The target is a bacterial nuclear transport factor 2 family protein.

Target sequence: MVQRTFPLAVLQKRLRSSPQSAQSFSLRRTSMERARSPKEIVLEFYRLALEKFDPKAAFEAYATSDFVEHSADIPKGTRQAAVDFLAGLIQRFPSPKWQVVRSAAEGDLVFLHVHVTPAPGERGVAIVEIFRVENSKIVEHWDVIQPVPEKPVNAPSMF

Starting minibinder sequence: MDDDDDIDFDEFDYGSPEFKKVMREARKEFKREIKKSGFSEEQKKEKMQIFEFMLFLAMKIFGRNPNVTDEEVRKYLQSEMKSILKNR

The predicted pose of the binder on its target:
Amino acid sequence: MVQRTFPLAVLQKRLRSSPQSAQSFSLRRTSMERARSPKEIVLEFYRLALEKFDPKAAFEAYATSDFVEHSADIPKGTRQAAVDFLAGLIQRFPSPKWQVVRSAAEGDLVFLHVHVTPAPGERGVAIVEIFRVENSKIVEHWDVIQPVPEKPVNAPSMF
Amino acid sequence: MDDDDDIDFDEFDYGSPEFKKVMREARKEFKREIKKSGFSEEQKKEKMQIFEFMLFLAMKIFGRNPNVTDEEVRKYLQSEMKSILKNR
Repeated sequence: MVQRTFPLAVLQKRLRSSPQSAQSFSLRRTSMERARSPKEIVLEFYRLALEKFDPKAAFEAYATSDFVEHSADIPKGTRQAAVDFLAGLIQRFPSPKWQVVRSAAEGDLVFLHVHVTPAPGERGVAIVEIFRVENSKIVEHWDVIQPVPEKPVNAPSMF
Repeated sequence: MDDDDDIDFDEFDYGSPEFKKVMREARKEFKREIKKSGFSEEQKKEKMQIFEFMLFLAMKIFGRNPNVTDEEVRKYLQSEMKSILKNR
């Protein structure tokens, strides 16, 4: 129902607030969204998918529809298969935790070093997650997984 | 204890039949050990879920590795089983 020919200042006044408030709000939102690095995009995706336990929303917000999953344990390698796979893991774990220990980016590639545990006190695994970001969307994923040994030969933790 | 929560190893298009047999044998052994335990029914259910997670991880770690032996897989799974059964 918005009239197309109104000056911006007049339209903003008629609809809600002063032109300054409307323009300032719009600029801040746009600027914040365009400032996100590949690493920030992946960390936000990871938090939504695996800390807030909503992989469907995470993929919808941060990944392309033709996203490719290279993890060898996800059949078909599609976005929907990745969503279904993560949802199944979340359902099975008693108190799951994906702890990002380190992150780095080089160009459009993002690397996460992650400790995954199914419950408190369990050793779990170390994962290196690798994502590629293109046009501010996640387009591909790979991983490498290492078990946490019962008796490591050295004193420092793997994390 | 709901067997429908068990990972279906045949849904994975990798991992040899022999590897998958080792995985199924480990699951059977764990189910026997948990049944003999003094844990509550709630604890038994939780521990079964944790072991299923470890079977999933074993698929990821070992299922495509032609250089891992059945004995190495068994040792890994036995170590995880022991840890799960020892934890409160």

All structures and binding outcomes here are computed predictions, and none has been measured in an experiment.

## Variant 1: I50A and R64H

Q: What happens when the binder takes I50A in helix 2 and R64H in the following loop?

A: It becomes a far better predicted binder and the parent for subsequent variants. I50 lay against target P94, A119 and E122, whereas the small alanine meets P118. H64 stays against target A72 but trades arginine's hydrogen bond to that backbone for one to D73. Binder F53 also reaches target W98, and binder I84 reaches target E122. The helix may be seating more closely, though neither substitution can be credited alone.

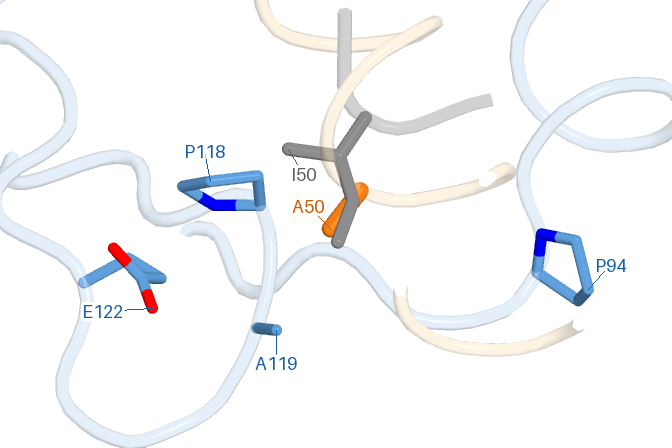
I50A, with the old side chain gray, the new one orange, and target P94, P118, A119 and E122 blue. Here and below, any dashes link polar atoms that lie close in one sampled model; the discussion ignores those that don't recur across predictions.

## Variant 2: E52Q

Q: Does removing a charge from helix 2 with E52Q matter?

A: Predicted binding is about the same, and the parent stays. Glutamine loses the salt bridge to target R92 but still rests on F93, suggesting that the bridge adds little.

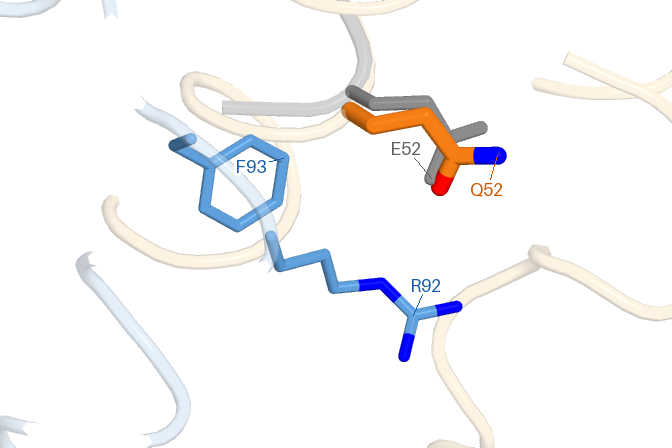
E52Q beside target R92 and F93.

## Variant 3: E80S and S83F

Q: How does helix 3 respond to E80S with S83F?

A: The calculation strongly disfavors the pair. In the parent, E80 forms a salt bridge with target R123, and S83 hydrogen-bonds to target E122. The variant cannot be placed reliably, so lost polar contacts or crowding by the ring are only possible causes.

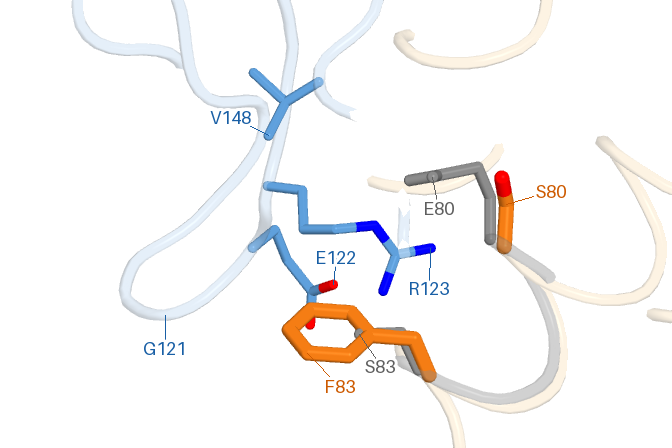
E80S and S83F laid onto the parent's pose, near target G121, E122, R123 and V148.

## Variant 4: F53R and M54F

Q: What about changing neighbors in helix 2, with F53R and M54F?

A: A much weaker binder is expected, with no dependable bound arrangement. The parent's F53 sits among target L89, F93, P96, W98, V116 and P118, and its M54 also touches P118. Burying arginine's charge in that nonpolar pocket is probably costly, although M54F may contribute.

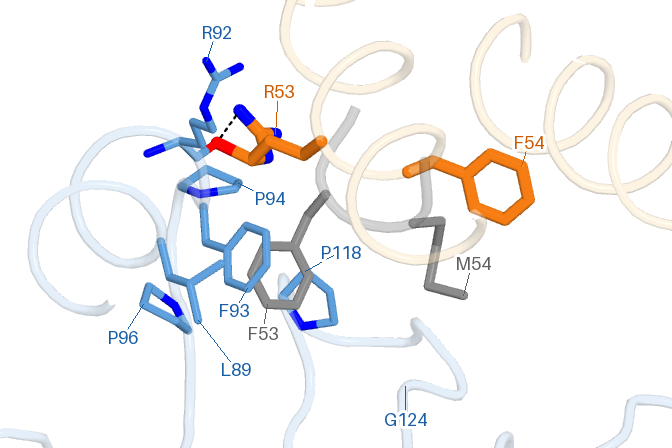
F53R and M54F with nearby target residues, including L89, F93, P96 and P118.

## Variant 5: L57G and K60E

Q: Further along helix 2, what do L57G and K60E do?

A: They are predicted to destabilize the complex greatly, leaving its geometry uncertain. In the parent, L57 covers target V125, while K60 forms salt bridges with target D73 and D143. Glutamate would likely repel those aspartates, and glycine both removes a nonpolar side chain and tends to loosen helices.

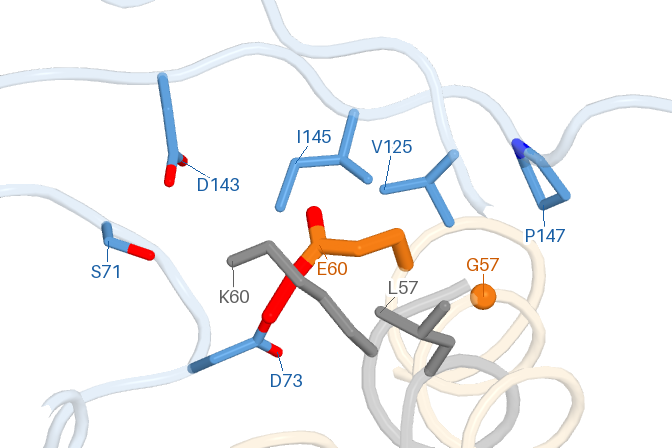
L57G and K60E with target residues including D73, V125 and D143.

## Variant 6: E80W

Q: How does a large aromatic residue fare in helix 3, with E80W?

A: This is a poorer predicted binder. Tryptophan gives up the salt bridge to target R123 and only grazes R123, P147 and V148. Neither removing a negative charge near target E122 nor gaining a backbone hydrogen bond between binder D6 and target R92 appears to compensate.

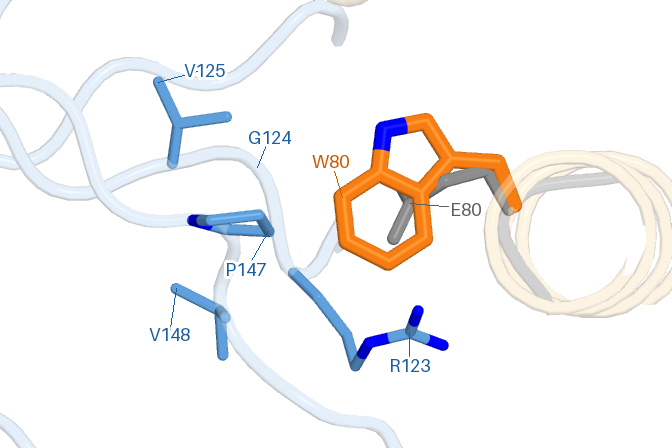
E80W, with the parent laid onto the new pose, near target R123, P147 and V148.

## Variant 7: L57K and I84R

Q: Suppose we add positive charges, L57K in helix 2 and I84R in helix 3?

A: The variant is heavily disfavored by the calculation, which finds no convincing placement. The parent's L57 contacts target V125, and its I84 contacts target E122. A charge against valine is a plausible problem, but the two substitutions cannot be separated here.

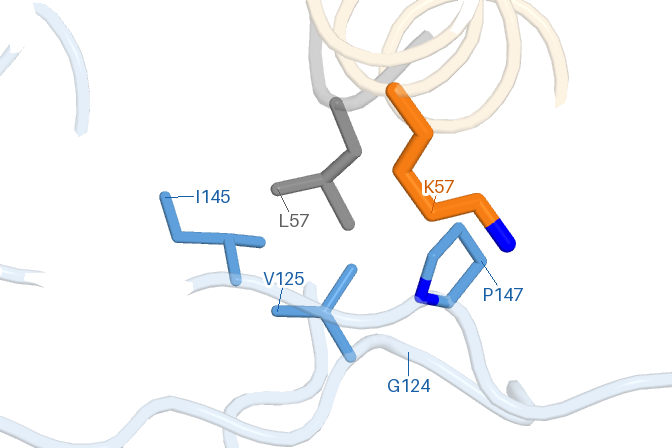
L57K near target G124, V125, I145 and P147.

## Variant 8: K60R

Q: K60R keeps the charge in helix 2 but changes its shape. What follows?

A: The variant is expected to be a stronger binder and becomes the parent. Arginine retains the salt bridges to target D73 and D143 and the packing against I145, while lysine's hydrogen bond to S71 disappears. Its broad guanidinium group may span the aspartates more comfortably.

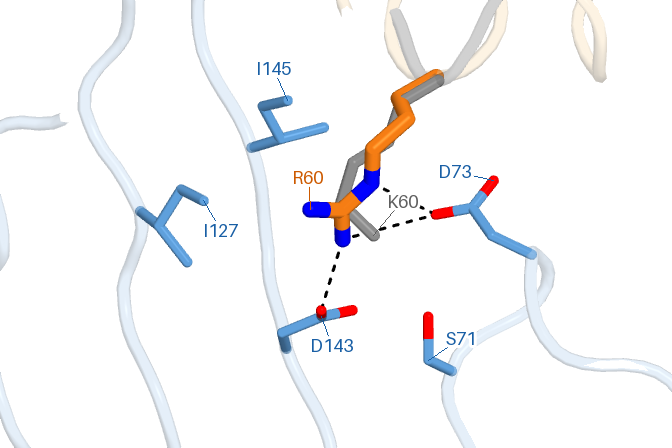
K60R among target S71, D73, I127, D143 and I145.

## Variant 9: F53M

Q: What does F53M, one hydrophobic residue for another in helix 2, change?

A: It gives a far poorer predicted binder. Methionine still touches target F93, P96 and P118 but loses L89, W98 and V116. Although binder R60 gains a hydrogen bond to target S71, the pocket seems to need the ring's breadth.

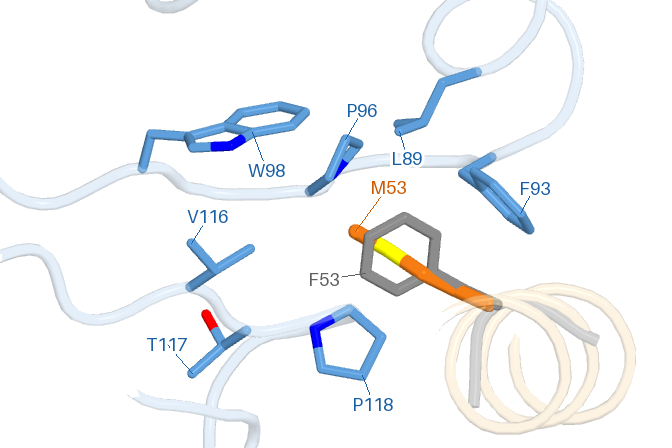
F53M with target residues including L89, F93, W98 and V116.

## Variant 10: Q49K and R60Y

Q: How do Q49K and R60Y, both in helix 2, compare with the parent?

A: Together they are predicted to destabilize the complex. Binder position 49 only brushes the target either way. Y60 hydrogen-bonds to target S71 and D143 but cannot form arginine's salt bridges, and binder F53 loses target W98. The missing charge pairing is a likely, though unisolated, cause.

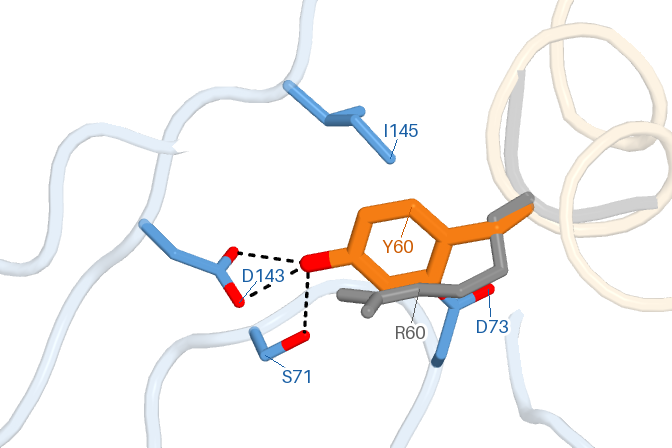
R60Y, with the parent laid onto the new pose, beside target S71, D73, D143 and I145.

## Variant 11: D5E and I61A

Q: What comes of D5E in the N-terminal loop with I61A in helix 2?

A: We should expect a much weaker binder. E5 loses the backbone hydrogen bond that D5 made with target R92. A61 keeps target I145 and P147 but no longer reaches V125. Binder F53 and F62 gain contacts with target T117 and P147, respectively, yet thinner packing at 61 may outweigh them. D5E could share the blame.

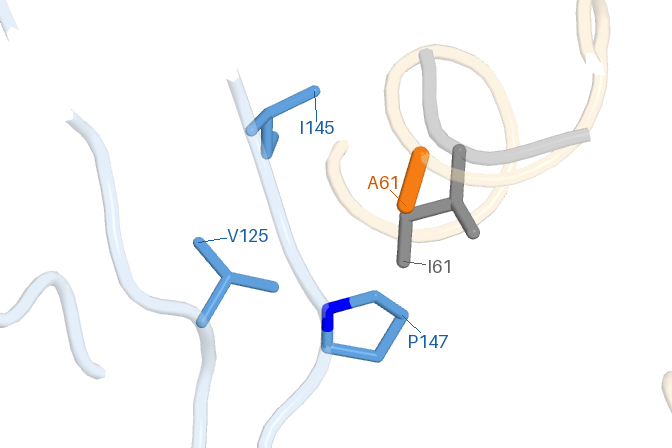
I61A beside target V125, I145 and P147.

## Variant 12: Y14F and E80V

Q: And Y14F in a loop, together with E80V in helix 3?

A: The calculation favors this pair, and both are carried forward. F14 rests against target D73 where tyrosine made a hydrogen bond. V80 loses the salt bridge to target R123 but removes a like charge near E122. Elsewhere, binder I7, M54 and R60 gain contacts with target R92, G124 and S71, respectively. Since E80W also removed that charge, relief of repulsion is not a sufficient explanation; valine's smaller size or Y14F may matter.

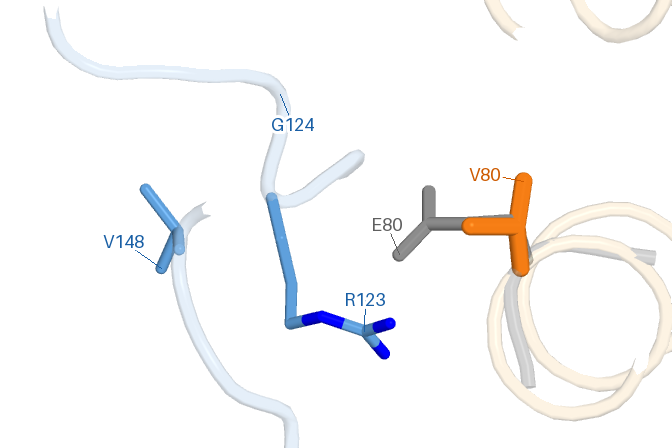
E80V near target R123, G124 and V148.

## Variant 13: H64F

Q: Does exchanging rings with H64F, in the loop after helix 2, make a difference?

A: The prediction hardly moves, so the parent keeps histidine. Phenylalanine lies against target A72 and D73 without histidine's hydrogen bonds, suggesting that packing can suffice here.

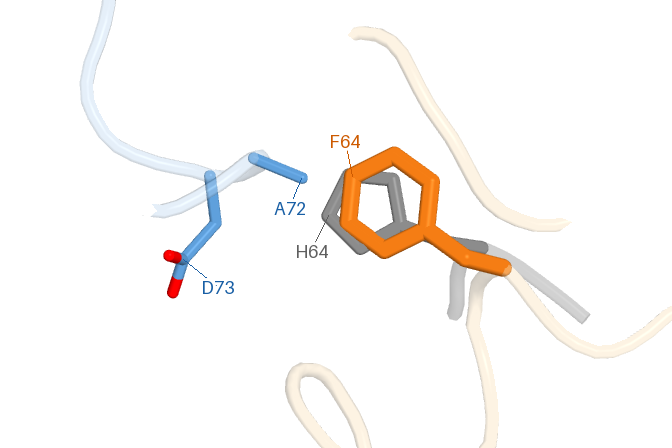
H64F beside target A72 and D73.

## Variant 14: R60Y and Y76R

Q: What if R60Y in helix 2 is paired with Y76R in helix 3?

A: The result is a far poorer predicted binder, with no trustworthy docking. The parent's R60 pairs with target D73 and D143, and its Y76 leans on target P147. Disturbing both sites may explain a larger loss than in variant 10.

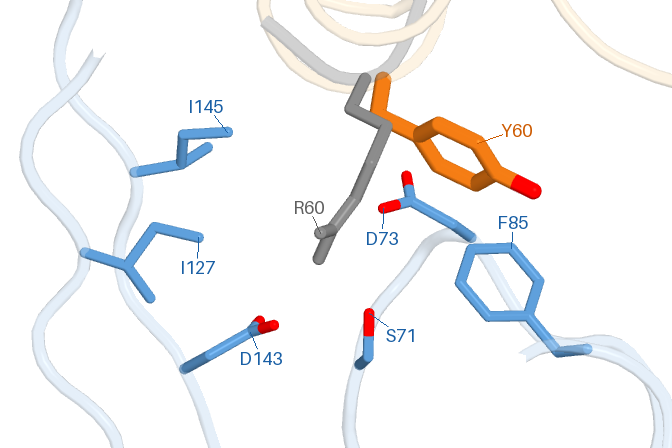
R60Y laid onto the parent's pose, with target residues including D73, F85, D143 and I145.

## Variant 15: F12Y and N65D

Q: What do the loop substitutions F12Y and N65D bring?

A: Predicted binding is essentially unchanged, and neither is kept. These positions make no lasting target contact before or after. Binder H64 loses its hydrogen bond to the backbone of target A72 at no evident cost.

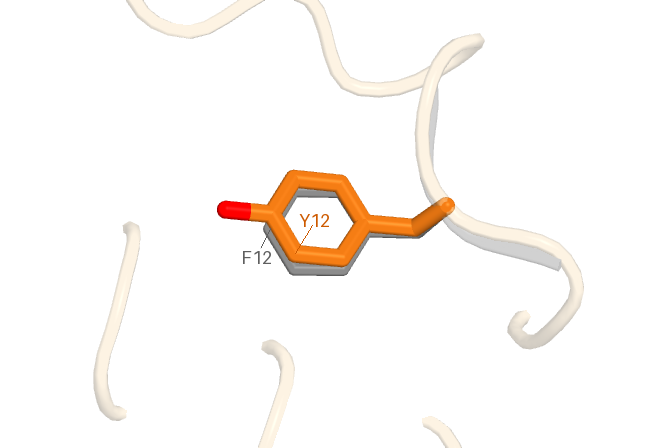
F12Y, with no target residue close enough to draw.

## Variant 16: E52G and H64F

Q: How does E52G in helix 2 combine with the loop substitution H64F?

A: The calculation has no clear preference, and the parent stands. Glycine scarcely reaches target F93, binder I7 loses target R92, and F64 again packs without hydrogen bonds. As with E52Q, the glutamate at 52 seems dispensable.

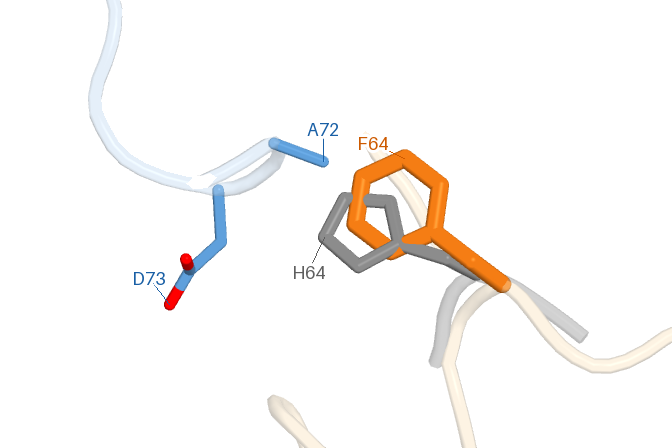
H64F next to target A72 and D73.

## What the target wants

The best design is variant 12, carrying Y14F, I50A, K60R, R64H and E80V. It is a far better predicted binder than the start, with a confidently modelled interface.

Final sequence: MDDDDDIDFDEFDFGSPEFKKVMREARKEFKREIKKSGFSEEQKKEKMQAFEFMLFLAMRIFGHNPNVTDEEVRKYLQSVMKSILKNR

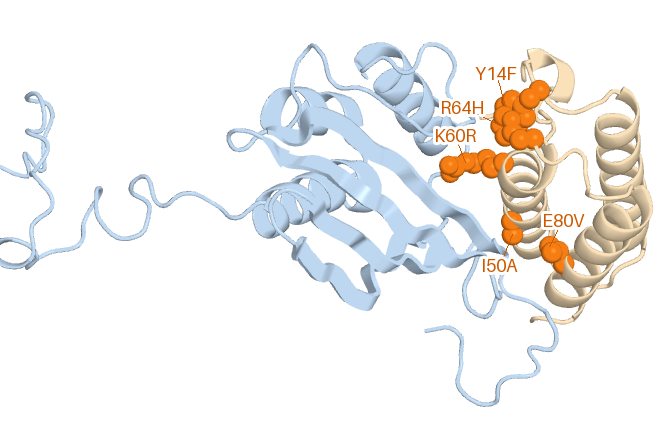
The final complex, with the target pale blue, the binder pale orange, and side chains that differ from the start as orange spheres.

The predictions favor an interface carried by binder helix 2. Position 53 wants a broad aromatic ring in the pocket around target L89, W98 and V116. Position 60 wants a positive charge, preferably arginine, against target D73 and D143. Paired substitutions suggest, less firmly, a small residue at binder position 50, sizeable aliphatic residues at 57 and 61 over target V125, I145 and P147, and keeping binder Y76 and S83.

Binder position 52 is tolerant, and 64 accepts histidine or phenylalanine. The calculations argue against methionine at 53 and tryptophan at 80, and probably against charge at 53 or 57, shrinking 57 or 61, and removing the positive charge at 60.